A tyrosine side chain stands out at the centre of this site, presented on a helix and ringed by greasy side chains, with acidic residues at the rim. It belongs to an HPt domain-containing protein from Imperialibacter, and the binder is a nanobody of 122 residues. The structures and outcomes below are all computed, and no experiment has yet tested any of them.

Target (the sequence may be one domain of the protein): MNTAVTLEQPKPLNIDFSIYTDDDQEFKKELCLLLVDNVKELHAALQESVQAGNLATFSATCHKVAVSIDMIDDHHVNTLIEKVKDAFYAQHPLLIAQYTSRLSAALLQLVIDIEAEIAMR
Starting nanobody: QVQLVESGGGSAQPGGSLRLSCAVSGSIFRIRAYGWFRQAPGKQRELVARIITGLDLTNYADSVKGRFTISRDNGWNTVYLQSNSLKPEDSAVYYCNVIAADESDFRLYDYWGQGTQVTVSS

Predicted starting complex, target first:
């Protein structure tokens, strides 16, 4: 279970759940829980890559959870993922620190947003 | 420009089996989900099964759980419905459905087949 940290109010997702779930609330819950797990895995991989000083774990996890990230299609998150990769490829320490911090916060917010969908009817 | 062609329908005895197939062709960018729906005369179309691509996640109507299995073939853009232990109430036109991103705007759309009849004798 996620911690009881209140960062921001939940934001609407771009996912049209009705098209995937056919208004089946239990199936929607299954999908959301799987998306949450994948976003949390990506967040953990980002932290590991920051500590290691390279993108190996983050890039591998991006590939592993690509379907989930693509389905969520959050423009802010997607932009930050690319900026983190670009900063590491450029070996730019200040941009690495800036964008990994921003992406970490965006991923935690995305978990909050998806968990709010589990609570909705 | 996108075509979904169902096959494998026909007549069955109660307790029998049929395997439905749906081949997807044309200018499809990315398939996000496959589905099977059915419609009996005088009834609304209802979901039978859904599979979300890439996320080992399937959903079934309560009336078919344990009897029907949806599956897909990654290499051929084909979805299947293995329909076992058929009952007269399974008689309907079965439609293939695909949720896919359109190449021009990257938005998700439904695509539908023309349907295949399944008739289970009473």

Residues are numbered sequentially along each chain as shown, not by an antibody scheme. The central tyrosine is Tyr20 of the target. Around it lie target residues Ile19, Phe27, Leu31, Leu34, Val67 and Met71, which form a hydrophobic surface, and Asp22, Asp24, Asp70 and Asp73, which supply negative charge. The starting nanobody covers this surface with all three of its CDR loops. Each mutant is compared with the current lead, which at first is the starting design.

## Mutant 1: Arg30→Ser, Arg32→Leu, Thr53→Val

Introduced into this binder, the combination of Arg30→Ser, Arg32→Leu and Thr53→Val is a predicted setback for binding. Arg30 and Arg32 sit in CDR1, and in the lead both form salt bridges with target Asp70. Ser30 only grazes that aspartate. Leu32 still lies against Tyr20 and Asp70 and adds Met71, but carries no charge. In CDR2, residue 53 has only slight contact with Val67 before and after. A likely reason is that CDR1 loses both positive charges facing Asp70, although the three mutations are not separated here. The starting design remains the lead.

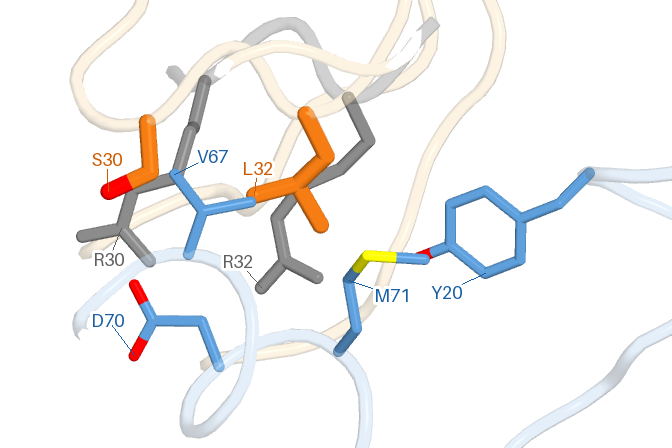
Arg30→Ser and Arg32→Leu near target residues Tyr20, Val67, Asp70 and Met71, with old side chains gray, new ones orange and the target blue. These views use one predicted model apiece and draw its polar contacts as dashes; some don't hold up in repeat predictions, and the text doesn't count them.

## Mutant 2: Ala101→Lys

Note: Ala101→Lys is expected to strengthen the complex with the target. Ala101 is in CDR3 and has no lasting contact with the target. Lys101 reaches two acidic residues, forming salt bridges with Asp70 and Asp73. Elsewhere, the hydrogen bond from the Arg50 side chain to the backbone of Ile19 disappears, as does the packing of Asp110 on Ile19. The gain plausibly reflects a positive charge placed beside two negative ones, which would outweigh those losses. Lys101 is carried forward in the new lead.

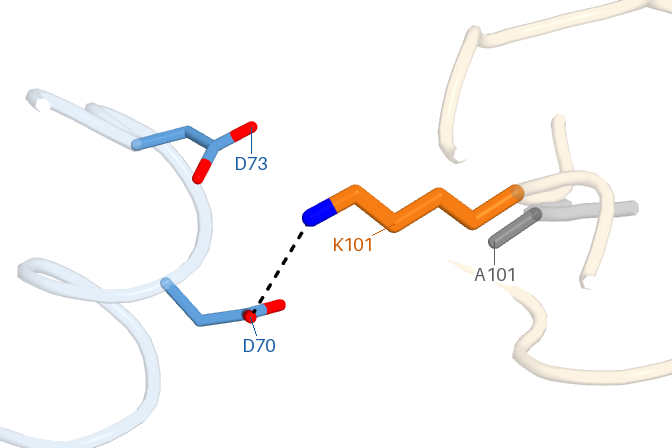
Ala101→Lys beside target residues Asp70 and Asp73.

## Mutant 3: Ile99→Leu, Phe106→Tyr, Leu108→Phe

Engagement of the target by the Ile99→Leu, Phe106→Tyr, Leu108→Phe variant is predicted to wane sharply. All three positions are in CDR3. Ile99 rests on target Ile19 in the lead, and Leu99 touches both Ile19 and Tyr20. Residue 106 makes no steady contact in either form. Leu108 packs against Tyr20, whereas the larger Phe108 packs against Ile19 instead. At the same time Arg50 loses its salt bridge with Asp22, and Leu47 no longer touches that aspartate. The bulkier ring at position 108 may disturb the fit, but the mutations arrive together and none can be singled out. The lead is unchanged.

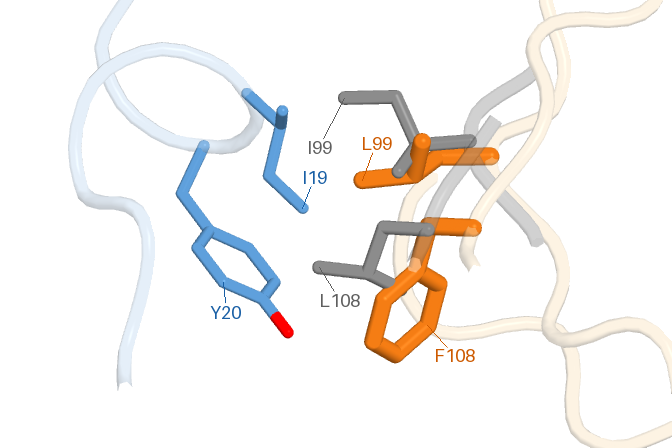
Ile99→Leu and Leu108→Phe near target residues Ile19 and Tyr20.

## Mutant 4: Leu55→Val

Swapped into the current lead, the Leu55→Val change is not predicted to alter binding to the target appreciably. Leu55, in CDR2, packs against Leu34, Val67 and Met71. The shorter Val55 keeps only the contact with Leu34. Both side chains are hydrophobic, which may be enough at this position, since the loss of two neighbours carries no clear predicted cost. The lead keeps Leu55.

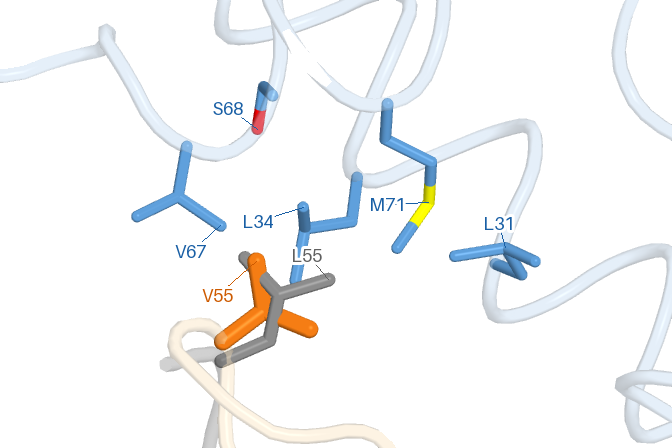
Leu55→Val near target residues Leu31, Leu34, Val67, Ser68 and Met71.

## Mutant 5: Leu57→Ala

The verdict on Leu57→Ala is strongly reduced binding, by prediction. Leu57 lies in CDR2 and covers Phe27, Glu30 and Leu31 on the target. Ala57 touches only Phe27. The change spreads to its neighbours: Ile52 loses Leu31, Leu47 loses Asp22, and Arg50 gives up its salt bridge with Asp22 while its side chain gains hydrogen bonds to the backbones of Ile19 and Tyr20. Because this is a single mutation, the outcome belongs to it alone. The probable cause is that alanine is too small to fill the hydrophobic space that leucine occupies. Leu57 stays in the lead.

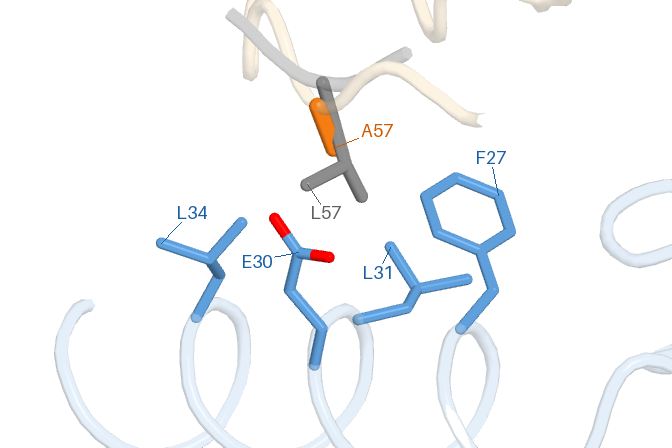
Leu57→Ala near target residues Phe27, Glu30, Leu31 and Leu34.

## Mutant 6: Arg30→Leu, Asp110→Pro

Introduced into this binder, the pair Arg30→Leu and Asp110→Pro is a predicted improvement for binding. In CDR1, Arg30 gives up its salt bridge with Asp70, and Leu30 makes only marginal contact there. In CDR3, Asp110 has no steady contact in the current lead, and Pro110 comes just within reach of Ile19. These contacts do not explain the gain, and the pair leaves open which mutation is responsible. Asp70 is not left without a partner, however, since Arg32 and Lys101 both remain. Leu30 and Pro110 join Lys101 in the new lead.

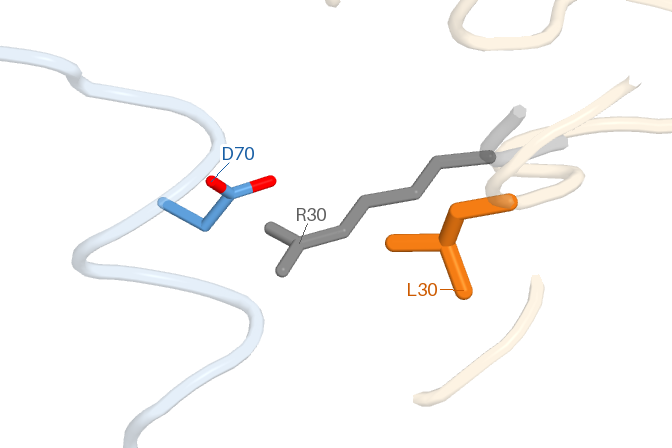
Arg30→Leu beside target residue Asp70.

## Mutant 7: Thr53→Ala, Asp102→Gly

Note: Thr53→Ala with Asp102→Gly is expected to leave the complex with the target essentially unchanged. Thr53, in CDR2, brushes Val67, and Ala53 does the same. Asp102, in CDR3, has no lasting contact with the target, and neither does Gly102. With so little contact at either position, there is little for the mutations to disturb. Neither is carried forward.

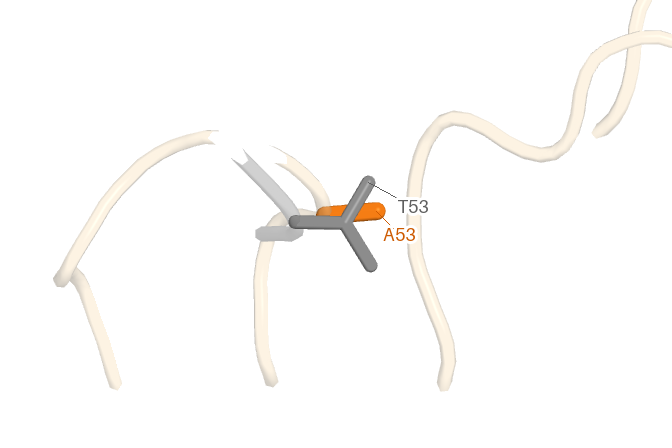
Thr53→Ala in CDR2, with no target residue close enough to be drawn.

## Mutant 8: Thr53→Ala

Engagement of the target by the Thr53→Ala variant is predicted to persist much as before. This is the CDR2 half of the previous mutant, tested alone in the same lead. The residue again makes only a faint contact with Val67, whether threonine or alanine. The small loss of size and polarity probably falls where the target hardly notices it. The result also suggests that Asp102→Gly adds little effect of its own. Thr53 remains.

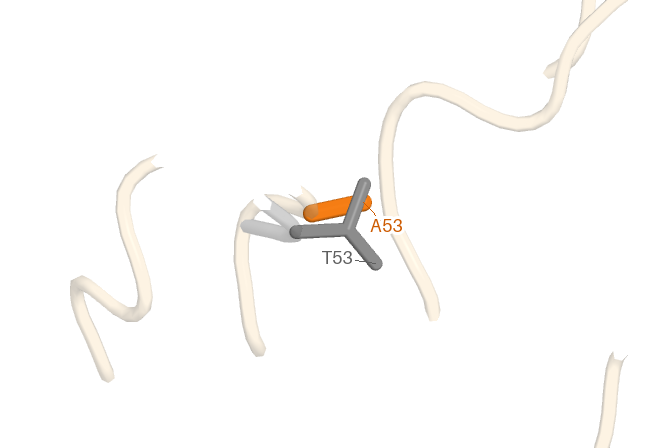
Thr53→Ala tested alone, with no target residue close enough to be drawn.

## Mutant 9: Arg50→Tyr

Swapped into the current lead, the Arg50→Tyr change is predicted to impair binding to the target severely. Arg50 is a CDR2 residue whose positive side chain forms a salt bridge with Asp22. For the tyrosine mutant the model does not settle on a reliable arrangement, so no new contacts can be read from it. Tyrosine is neutral at this position and cannot replace the ionic attraction to Asp22, which is a reasonable though partial explanation. Arg50 is retained.

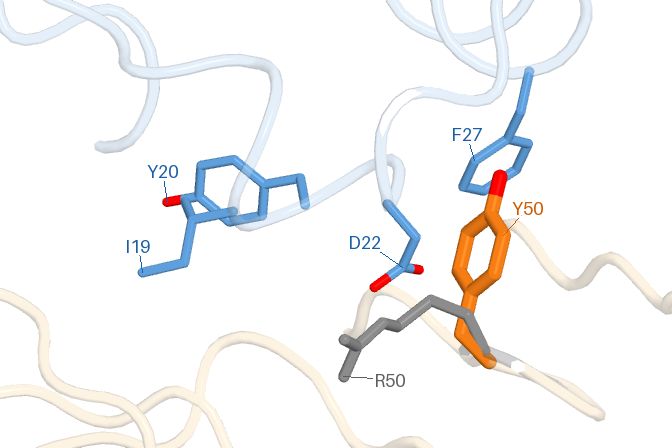
Arg50→Tyr laid onto the earlier design's pose, near target residues Ile19, Tyr20, Asp22 and Phe27.

## Mutant 10: Ile52→Tyr

The verdict on Ile52→Tyr is reduced binding, as modelled. Ile52 is at the heart of CDR2 and packs against Tyr20, Phe27, Leu31 and Met71. Tyr52 keeps Tyr20 and Phe27, and its side chain adds a hydrogen bond to the backbone of Tyr20, but contact with Leu31 and Met71 is gone. Nearby, Asn59 loses its hydrogen bond to Asp24, while Leu108 gains packing on Ile19. The likeliest reading is that a larger, more polar side chain suits this greasy patch less well than isoleucine, and that the new hydrogen bond does not compensate. Ile52 stays.

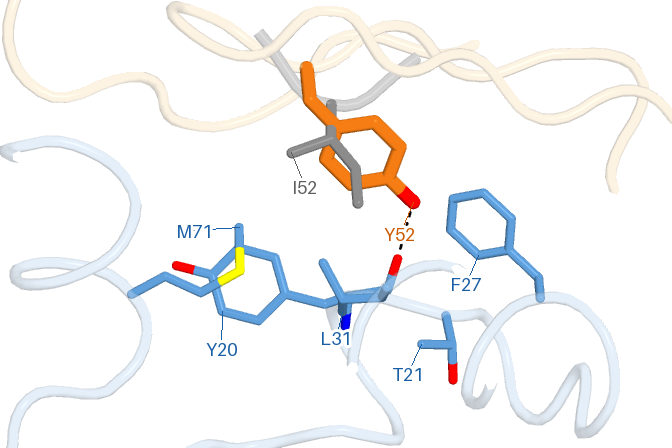
Ile52→Tyr near target residues Tyr20, Thr21, Phe27, Leu31 and Met71.

## Mutant 11: Thr53→Ala, Glu103→Ala

Introduced into this binder, Thr53→Ala together with Glu103→Ala is a broadly neutral change for binding, according to the prediction. Residue 53 has the same slight contact with Val67 as before. Glu103, in CDR3, does not engage the target steadily, and Ala103 does not either. Removing a negative charge there appears to matter little, presumably because it has no partner on the target. The lead stands.

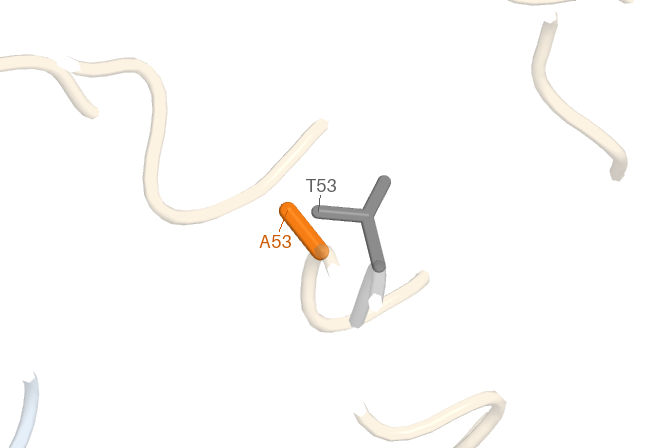
Thr53→Ala from the mutant that also carries Glu103→Ala, with no target residue close enough to be drawn.

## Mutant 12: Leu30→Arg, Arg32→Leu, Leu108→Ile

Note: Leu30→Arg, Arg32→Leu and Leu108→Ile are together expected to strengthen the complex with the target. In CDR1 the charge moves from position 32 to position 30. Arg30 regains a salt bridge with Asp70 and packs on Ala66 and Val67, while Leu32 gives up its own salt bridge but lies against Tyr20, Val67, Asp70 and Met71. In CDR3, Ile108 leaves Tyr20 for Asp73. Leu57 also gains Leu34, whereas Leu55 loses Val67 and Met71. One plausible reason is that CDR1 now offers charge to Asp70 and a hydrophobic side chain to the greasy surface, though the share of each mutation is unknown. All three are carried forward, alongside Lys101 and Pro110.

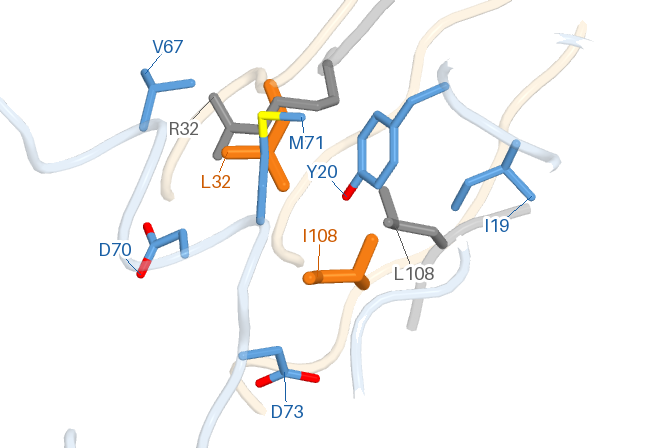
Arg32→Leu and Leu108→Ile near target residues Ile19, Tyr20, Val67, Asp70, Met71 and Asp73.

## Mutant 13: Arg30→Ser, Ile108→Leu, Tyr109→Ser

Engagement of the target by the Arg30→Ser, Ile108→Leu, Tyr109→Ser variant is predicted to wane. Arg30 loses its salt bridge with Asp70 and its packing on Ala66 and Val67. Ser30 offers a hydrogen bond to Asp70 instead. Ile108 packs on Asp73, while Leu108 only skims Tyr20. Residue 109 has no steady contact in either form. Lys101 picks up a salt bridge with Asp73, but this does not rescue the mutant. The short, neutral serine is probably a poor substitute for arginine, although the other two mutations may contribute. The lead is kept.

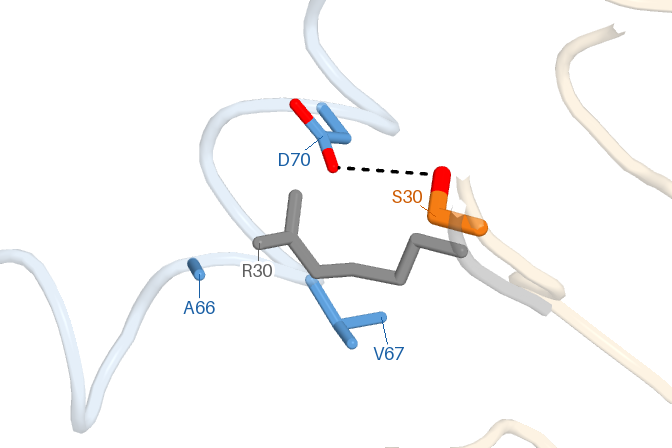
Arg30→Ser near target residues Ala66, Val67 and Asp70.

## Mutant 14: Asn59→Leu

Swapped into the current lead, the Asn59→Leu change is not predicted to alter binding to the target noticeably. Asn59, in CDR2, forms a hydrogen bond to Asp24 and packs on Phe27. Leu59 cannot form that hydrogen bond, but it packs on both residues. Retained contact with Phe27 may offset the lost polarity. Asn59 remains in the lead.

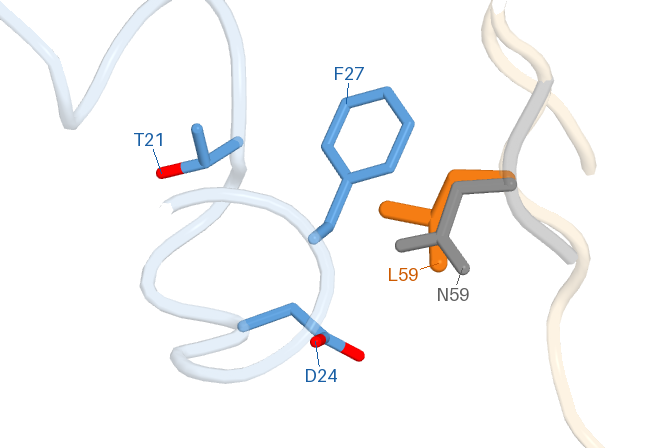
Asn59→Leu near target residues Thr21, Asp24 and Phe27.

## Mutant 15: Thr53→Ala, Tyr109→Thr, Pro110→Gln

The verdict on Thr53→Ala, Tyr109→Thr and Pro110→Gln is nearly unchanged binding, as computed. Residue 53 again barely meets Val67, and residue 109 has no steady contact as tyrosine or threonine. Pro110 has none in this lead either, whereas the longer Gln110 packs on Ile19. Against that gain, Leu32 loses Tyr20 and Arg50 exchanges Phe27 for Tyr20. Gains and losses may roughly cancel. None of the three is adopted.

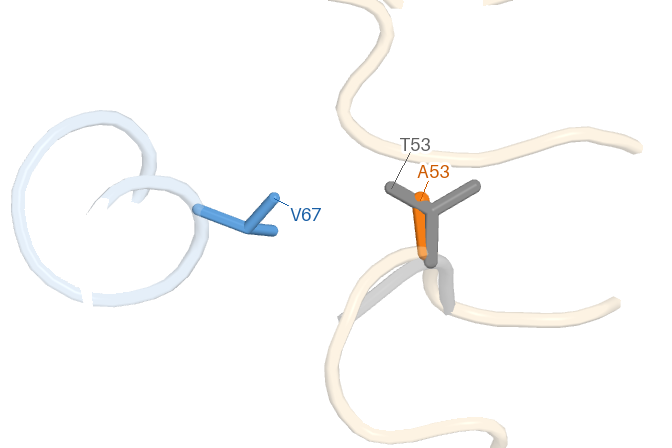
Thr53→Ala near target residue Val67.

## Mutant 16: Ala100→Val, Asp102→Gly

Introduced into this binder, Ala100→Val with Asp102→Gly is predicted to be a neutral change for binding, or close to it. Both residues are in CDR3, next to the lysine that holds Asp70, yet neither makes a steady contact with the target before or after. Added bulk at 100 and lost charge at 102 therefore probably have nothing on the target to act upon. The lead is unchanged.

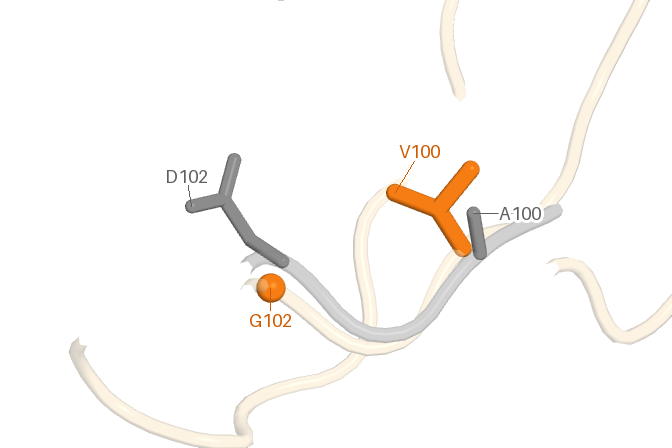
Ala100→Val and Asp102→Gly in CDR3, with no target residue close enough to be drawn.

## Mutant 17: Asn59→Thr

Note: Asn59→Thr is expected to leave the complex with the target about as it is. Thr59 keeps the packing on Phe27 but loses the hydrogen bond to Asp24. Arg50 also changes partners, giving up its salt bridge with Asp22 for contacts with Tyr20. As with leucine at this position, the surviving contact with Phe27 may be what counts. Asn59 stays.

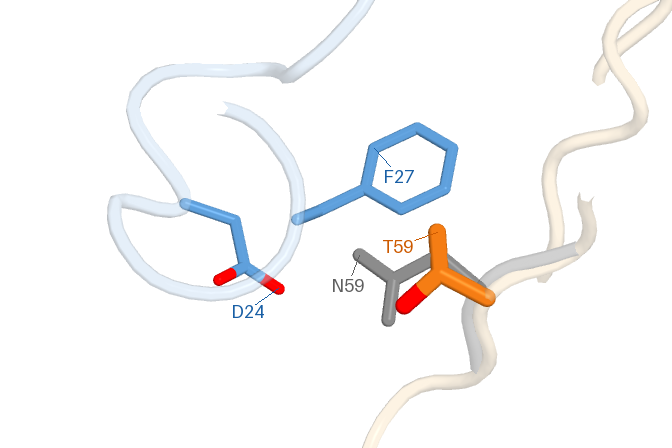
Asn59→Thr near target residues Asp24 and Phe27.

## The final design

The lead from mutant 12 is the overall best, and is predicted to bind far better than the starting nanobody. It differs from the start by Arg32→Leu, Ala101→Lys, Leu108→Ile and Asp110→Pro, with Arg30 restored.

Final nanobody: QVQLVESGGGSAQPGGSLRLSCAVSGSIFRILAYGWFRQAPGKQRELVARIITGLDLTNYADSVKGRFTISRDNGWNTVYLQSNSLKPEDSAVYYCNVIAKDESDFRIYPYWGQGTQVTVSS

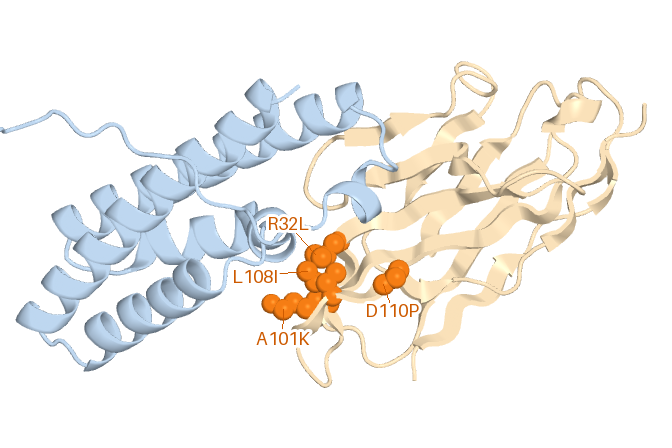
The whole final complex, with the target pale blue, the binder pale orange and the side chains that differ from the start shown as orange spheres.

## What this target wants from a binder

The predictions favor a hydrophobic centre with positive charge at its edges. In CDR2, position 57 needs a side chain of leucine's size over Phe27 and Leu31, and position 52 favors isoleucine over tyrosine. Position 55 tolerates valine, and position 59 accepts asparagine, leucine or threonine, all of which keep contact with Phe27.

Asp70 calls for positive charge. Lys101 is the clearest case, since it was tested alone. In CDR1, the best arrangement pairs Arg30 with Leu32, but both were always changed in company, so their separate values remain uncertain. Serine at position 30 appears only in weaker mutants, while leucine there was tolerated when Arg32 was present.

Arg50 should be kept: tyrosine is predicted to be very costly, even though the modelled salt bridge with Asp22 can vanish without penalty when the arginine itself remains. At position 108, isoleucine belongs to the best design and phenylalanine to a much weaker one, again without isolation. Positions 53 and 102 look permissive, and offer little leverage. What to avoid, then, is shrinking Leu57, replacing Arg50 with a neutral ring, or stripping CDR1 of its positive charge.